Engineer: The target is a DUF3168 domain-containing protein from Brevundimonas: MSDPSLALQTAVEAALRGSTDLAQAMEGRVRLYPLAPPNEAPFPYLTIGEDQIIGDETECSASSEAYTTIHVWTRLDGDVSESRAQAKRIGAVVRAVINRRLSVAGFDVVECEFRSARHLTDPDRRTAHTVIEHRLLLDPA

The starting nanobody, numbered sequentially along its chain, is: QLQLVESGGGLVQAGGSMRLSCAASRNIIYYEVGWHRQAPGKQRELVAKIFFTHTDYADSVKGRFTISRDNTKNTVYLQMNSLKVEDTAVYYCAAGGIFRDIEYWGQGTQVTVSS

Modelled complex:
């Protein structure tokens, strides 16, 4: 059985990078770093967290249950509450983008749903960090 | 599979300092990693946890212990200062995704604080 993890990451990257709504929410362009946060990059930006595939080793069925996380990083001068507000606004657009039907190569996306969000503020009290989790149910195509 | 290996425990006098290390077998940047401890006859309790730059500490260790991470070495540290006899315990490293229960535990390292 093929591991959906790379195909899912590729689909998420494509959906995020291709969204004009997200670009507008991110001050004109989607800055997406699919692995680690960059050392120096303009805010706002996105990263993609570790995927979790459930049932990969314990199921005889064709279906895979996957969890993916998208991280939103914002920093606005002056007030951390503005950074948090921007992160929440960008996060809402990310949710809308991912909630659409993704094109995952080699798989049918049977379900895709928002599961959880967490809204964090860095100790510098200037940087906001929102983490968004989606659950997907994938069948081989 | 993620493996966690603790090191740095041992015997130390009260008032002293000690640093514990938790080496992960692969990249843990997106995991929440923490230290828990279990003294004889007591329940295992959270000591400190870290997710990126966000830290949280048990009240009993605030101001004395510092959790940190080095992502280039896949290692999380616990710096323990002003140690008290009450800090004597087996210390465990633990990791999981921030929306999940703890998935991985180390085997533990003994810290003994003598008066």
């Amino acid at each position: 059985m093929s591991d959906p993890s790379l195909a899912l990451q590729t689909a998420v990257e494509a959906a995020l990078r291709g969204s004009t709504d997200l670009a507008q929410a991110m001050e004109g362009r989607v800055r997406l770093y699919p692995l680690a946060p960059p050392n120096e990059a303009p805010f706002p930006y996105l990263t993609i967290g570790e995927d979790q595939i459930i049932g990969d080793e314990t199921e005889c069925s064709a279906s895979s249950e996957a969890y993916t996380t998208i991280h939103v990083w914002t920093r606005l001068d002056g007030d951390v509450s503005e950074s948090r507000a921007q992160a929440k606004r960008i996060g809402a657009v990310v949710r809308a983008v991912i909630n659409r039907r993704l094109s995952v190569a080699g798989f049918d996306v049977v379900e895709c749903e928002f599961r959880s969000a967490r809204h964090l503020t860095d100790p510098d009290r200037r940087t906001a960090h929102t983490v968004i989790e989606h659950r997907l149910l994938l069948d081989p195509a | 599979q993620l493996q966690l290996v603790e090191s740095g425990g041992g015997l130390v006098q009260a008032g002293g300092s000690m640093r514990l290390s938790c080496a992960a077998s692969r990249n843990i940047i997106y995991y929440e990693v923490g230290w828990h401890r279990q003294a004889p006859g007591k329940q295992r309790e959270l000591v400190a946890k870290i997710f990126f730059t966000h830290t949280d500490y048990a009240d009993s260790v605030k101001g004395r212990f510092t959790i940190s991470r080095d992502n280039t070495k896949n290692t999380v540290y616990l710096q323990m200062n002003s140690l008290k006899v009450e800090d004597t315990a087996v210390y465990y490293c633990a990791a999981g995704g921030i929306f999940r229960d703890i998935e991985y535990w180390g085997q533990g390292t003994q810290v003994t604080v003598s008066s």

Analyst: Every structure here is modelled, and every binding effect is a prediction rather than a measurement.

Engineer: Is a binder with F52M and T53F likely to gain or lose affinity?

Analyst: Likely to lose it. Binder F52 rests against target W73 and H129, while binder T53 hydrogen-bonds to target D122. The variant has no reliable pose, and losing either the aromatic ring or the hydroxyl could be responsible. The starting design remains the template.

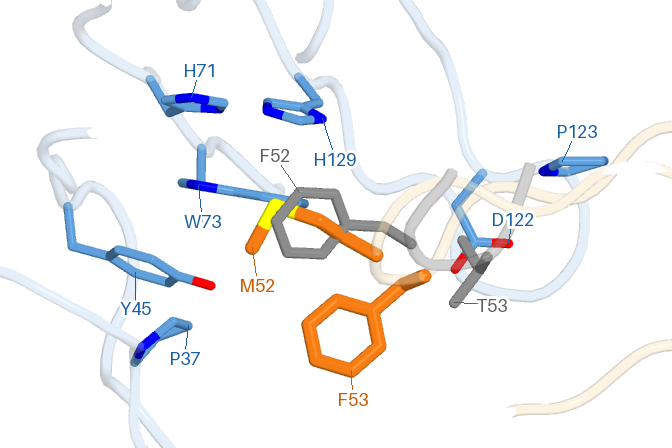
F52M and T53F near target W73, D122, P123 and H129, with old side chains gray, new ones orange and target residues blue. These views use one predicted model apiece and draw its polar contacts as dashes; the description keeps to bonds found in a majority of the models.

Engineer: Say we put G96E into CDR3. Gain, loss or no real change?

Analyst: A large predicted loss. Binder G96 has no steady contact with the target, so contacts don't explain it. The loop may not accommodate glutamate's negative charge there.

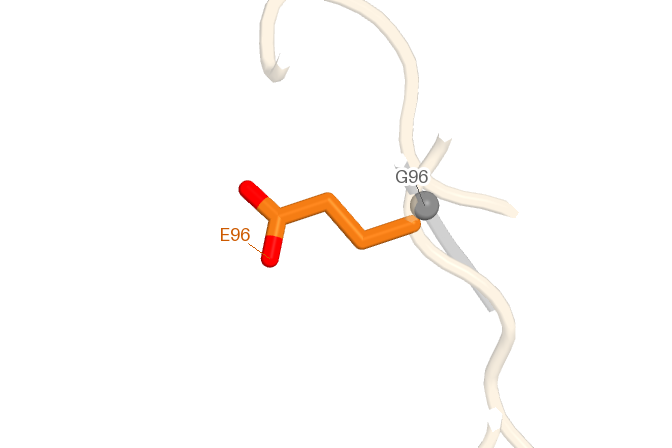
G96E, laid onto the template's pose.

Engineer: Would R100V with E103L bind any differently from the template?

Analyst: Yes, more weakly, by prediction. Both original residues hydrogen-bond to target Q52, and binder R100 also forms a salt bridge with target E133. Hydrophobic replacements can supply neither kind of interaction, which may be why no dependable pose emerges.

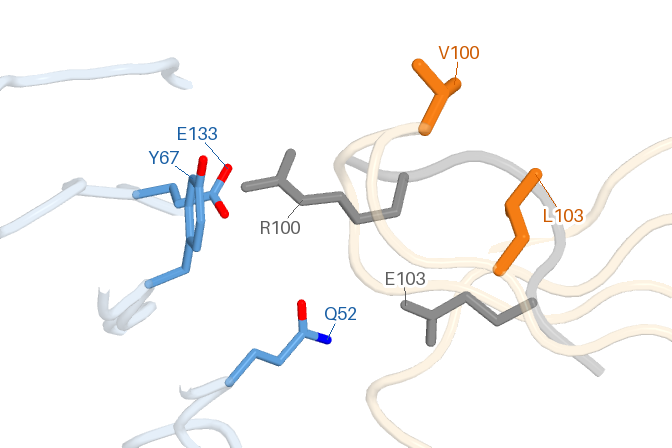
R100V and E103L near target Q52, Y67 and E133.

Engineer: Is affinity likely to rise or fall with Y30T, T53L and H54M?

Analyst: Likely to fall sharply. Binder Y30 hydrogen-bonds to target T47 and the L35 backbone, with its ring against target I48, G49, E50 and H71. Binder T53 and H54 both hydrogen-bond to target D122. Two patches change at once, so the blame can't be divided.

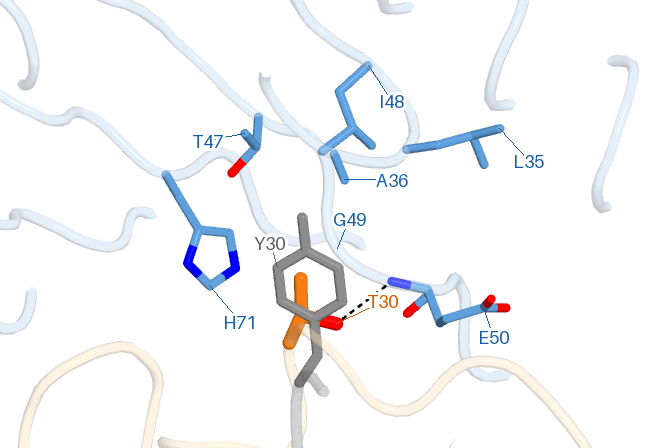
Y30T among target L35, T47, I48, G49 and H71.

Engineer: Suppose we make Y30M and H54S. Gain, loss or neither?

Analyst: A large computed loss, with no settled pose. Methionine lacks the ring and hydroxyl of binder Y30, and serine is probably too short to cover target L120 and T121 as binder H54 does. Either could matter.

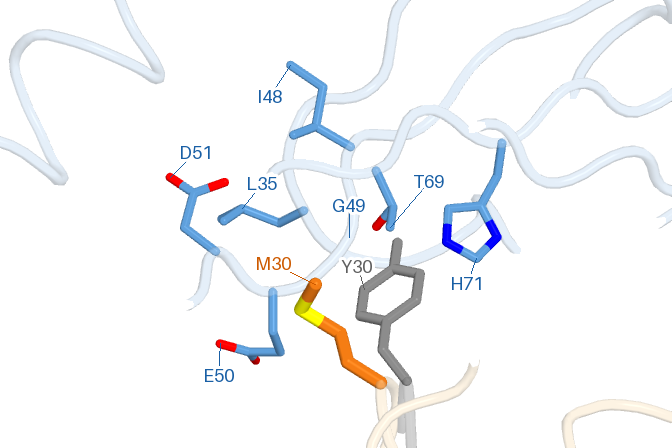
Y30M, laid onto the template's pose near target L35, I48, G49 and H71.

Engineer: Would Y30A with Y31H change binding?

Analyst: Yes, it is expected to be far weaker. Binder Y31 only grazes target E50, whereas alanine removes nearly everything binder Y30 offers the target. That makes Y30A the likelier cause, although this round doesn't isolate it.

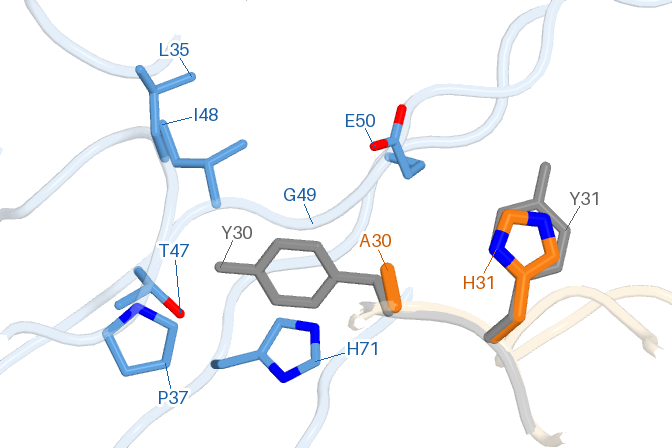
Y30A and Y31H, laid onto the template's pose near target L35, T47, E50 and H71.

Engineer: Assess T53K with I98W. Is affinity gained or lost?

Analyst: Likely gained, and this becomes the template. Binder I98 touches only target R118, while tryptophan also reaches target L120 and V131. Binder K53 stays against target P123 but gives up threonine's hydrogen bond to target D122. The broader hydrophobic contact might help, but neither replacement can take the credit from this round alone.

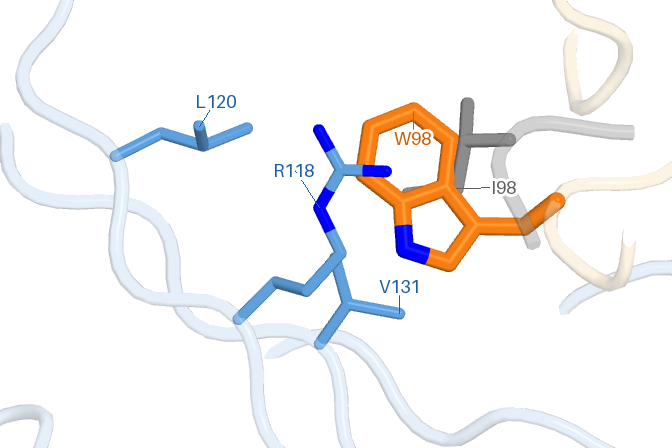
I98W beside target R118, L120 and V131.

Engineer: Say we introduce I29L, Y30Q and G97H. Gain, loss or no real change?

Analyst: A large predicted loss. Binder I29 and G97 merely brush target A36 and Q52, respectively. Glutamine can hydrogen-bond, but lacks the broad ring that binder Y30 lays against target G49 and H71. That is a plausible cause, though the other replacements could also disturb their loops.

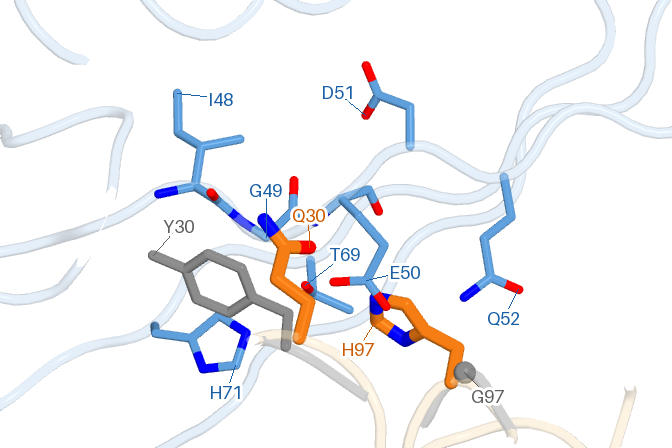
Y30Q and G97H, laid onto the template's pose near target G49, E50, Q52 and H71.

Engineer: Would Y31R, F52N and D101S together bind differently?

Analyst: Yes, far more weakly in the prediction. Binder F52 sits among target H71, W73 and H129, a cluster of rings that a small polar asparagine probably fills poorly. Binder Y31 makes only glancing contact and D101 nothing steady, but their replacements can't be cleared.

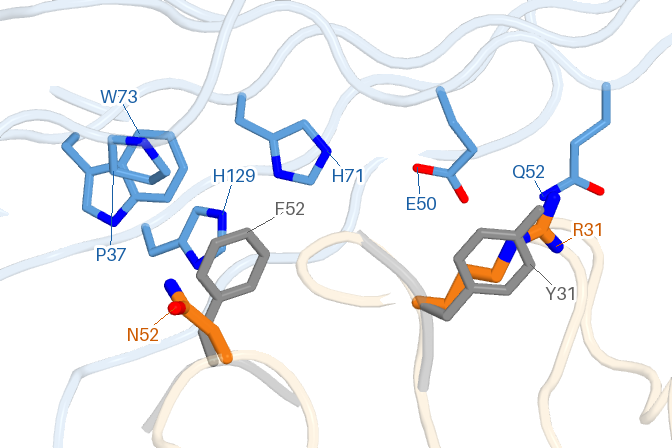
F52N and Y31R, laid onto the template's pose near target E50, H71, W73 and H129.

Engineer: Is Y30W with W98L likely to gain or lose affinity?

Analyst: Likely to lose a great deal. Tryptophan keeps binder position 30 aromatic, but is bulkier and lacks the hydroxyl suited to target T47 and L35. Leucine also shrinks the side chain facing target R118, L120 and V131. The pose is uncertain, and the two effects can't be separated.

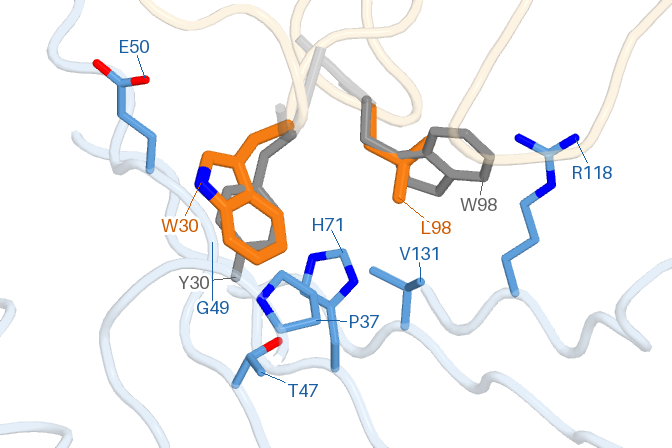
Y30W and W98L near target T47, H71, R118 and V131.

Engineer: Suppose we make Y30V alone. Gain, loss or neither?

Analyst: A large modelled loss, and this time binder Y30 is isolated. Valine can't hydrogen-bond through its side chain to target T47 or the L35 backbone, and probably can't span the surface out to target H71. Hydrophobicity alone seems insufficient, and every earlier variant lacking this tyrosine also fares much worse.

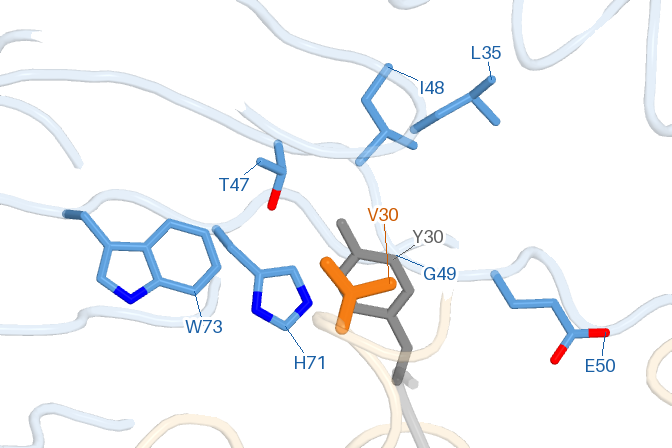
Y30V among target L35, T47, I48, G49 and H71.

Engineer: Would K53T, W98I and I102G bind any differently from the template?

Analyst: Yes, binding is predicted to be much weaker. Two replacements restore the starting residues facing target P123 and R118, so this is the starting design plus I102G. Since the starting design trails the template by less, glycine probably adds harm. Binder I102 has no stable target contact, but it may support the shape of CDR3.

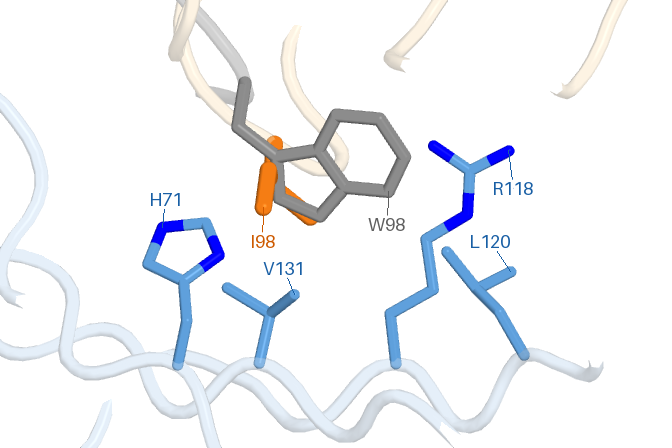
W98I near target H71, R118, L120 and V131.

Engineer: Assess R100S with D101P. Does affinity rise or fall?

Analyst: Likely neither; it probably holds, and the template stays. Neither original residue contacts the target steadily in this template. Binder S100 hydrogen-bonds to target Q52, and binder P101 leans on target I54 and Y67, but binder Y30 loses contact with target I48. The changes may offset each other.

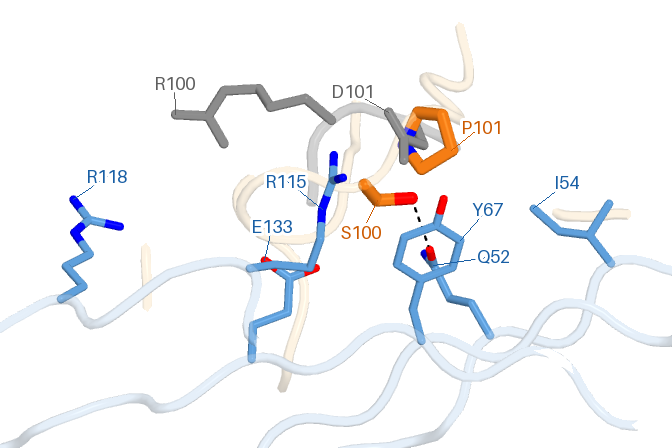
R100S and D101P near target Q52, I54, Y67 and E133.

Engineer: Say we make W98I by itself. Gain, loss or no real change?

Analyst: A predicted gain, giving a new template. Isoleucine keeps target R118 but gives up target L120 and V131, so the contacts don't explain the improvement. This design differs from the start only by T53K, which points to lysine as the source of the earlier gain, despite tryptophan's wider reach.

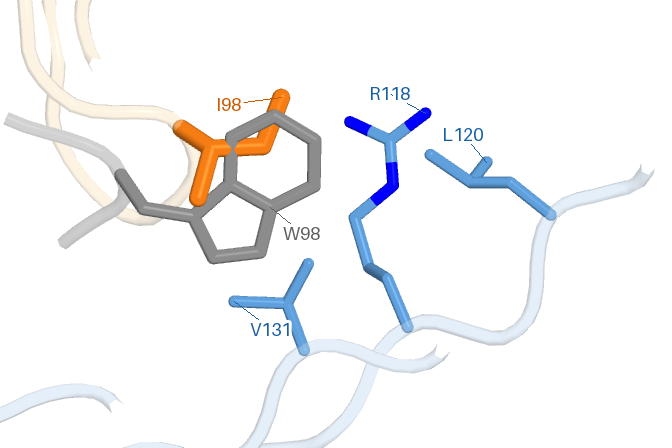
W98I beside target R118, L120 and V131.

Engineer: Would F51T alter binding?

Analyst: Yes, it is computed to be far weaker, with no reliable pose. Binder F51 covers target L120, H129 and V131, a largely hydrophobic patch on the strands. Threonine is probably too small and polar to cover it.

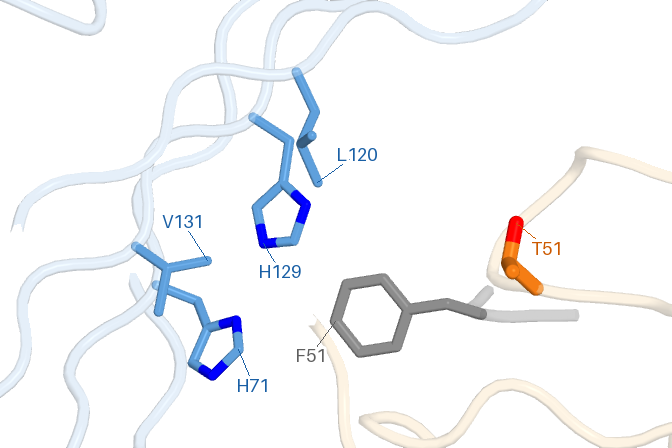
F51T facing target H71, L120, H129 and V131.

Engineer: Are K53S, G96R and G97L together likely to gain or lose affinity?

Analyst: Likely to gain, and all three enter the template. Binder S53 restores the hydrogen bond to target D122 while still touching P123. Binder L97 lies against target E50 and Q52, where glycine makes no steady contact, and binder R96 finds no lasting partner. Elsewhere, binder Y31 gains a hydrogen bond to target E50, and binder H54 gains one to target H129. The loops may seat better overall, but the credit belongs to the set.

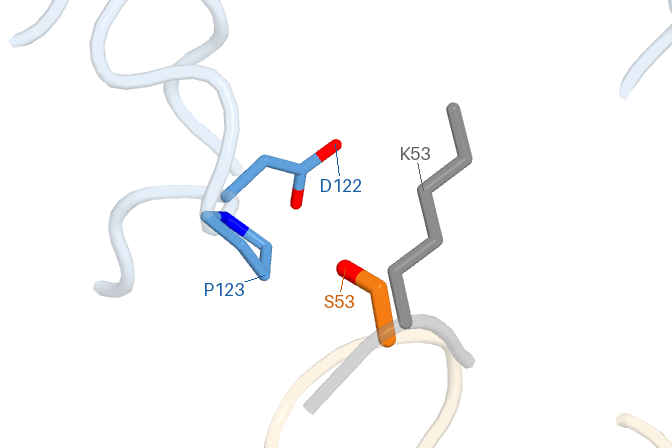
K53S beside target D122 and P123.

Engineer: Suppose we add S53T, R96S and D101P. Gain, loss or neither?

Analyst: An expected loss. Binder T53 keeps serine's contacts with target D122 and P123, and binder positions 96 and 101 have no steady partners before or after. Binder I98 loses target R118, while binder E103 gains a hydrogen bond to target Q52. CDR3 may shift, but the contacts give no clear cause.

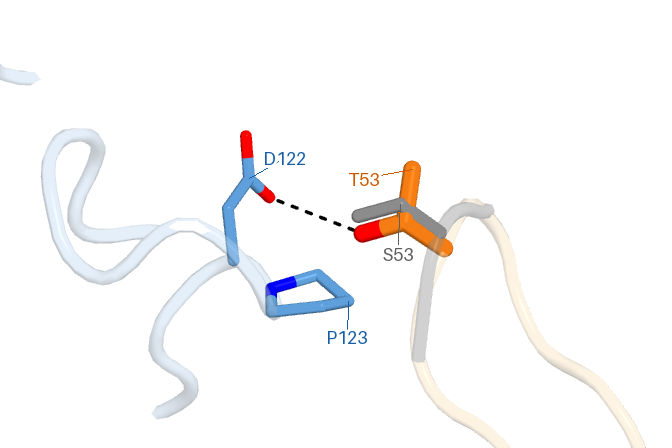
S53T beside target D122 and P123.

Engineer: Would F51Y with S53T bind differently from the template?

Analyst: Yes, far more weakly by prediction. Threonine at binder position 53 allows a defined pose in other designs, whereas this variant has none, so suspicion falls on F51Y. Its added hydroxyl may be crowded or buried unfavorably against target L120, H129 and V131.

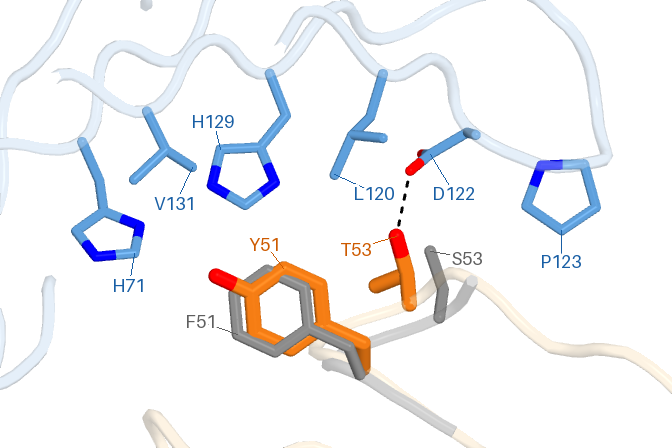
F51Y and S53T near target L120, D122, P123, H129 and V131.

Engineer: Which design comes out best overall?

Analyst: The one carrying T53S, G96R and G97L relative to the start. It has a confidently modelled interface and is predicted to bind far better than the starting nanobody: QLQLVESGGGLVQAGGSMRLSCAASRNIIYYEVGWHRQAPGKQRELVAKIFFSHTDYADSVKGRFTISRDNTKNTVYLQMNSLKVEDTAVYYCAARLIFRDIEYWGQGTQVTVSS

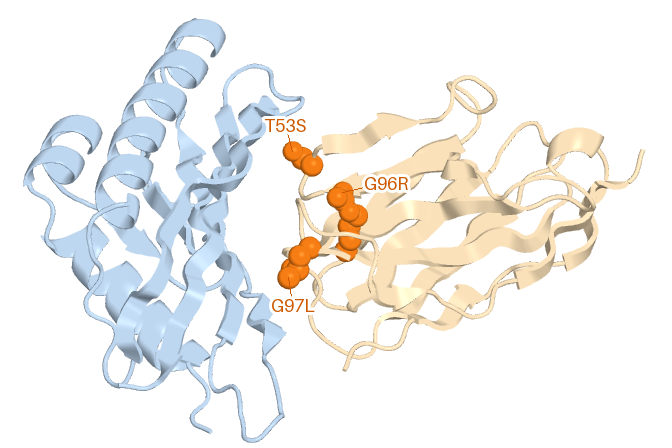
The whole final complex, with the target pale blue, the binder pale orange and side chains that differ from the start as orange spheres.

Engineer: What does this target want from a binder?

Analyst: The predictions favor specific aromatic side chains. The clearest are tyrosine at binder position 30, hydrogen-bonding to target T47 and nearby backbone, and phenylalanine at binder position 51, over target L120, H129 and V131. Binder F52 against target W73 and binder H54 beside target L120 and D122 also look worth keeping, though that evidence comes from combined replacements.

Around them, the favored set has a small hydroxyl at binder position 53 for target D122, arginine at binder position 96, and leucine at binder position 97 against target E50 and Q52. Isoleucine is preferred to tryptophan at binder position 98. In the best model, binder F99 lies across target T69, R118 and V131, and binder R26, E32 and R100 form salt bridges with target E50, R118 and E133, respectively, although no round isolates their value.

The predictions argue against replacing binder Y30, making binder F51 smaller or more polar, and placing glutamate at binder position 96 or, probably, glycine at 102, even though those two positions have no steady contact with the target.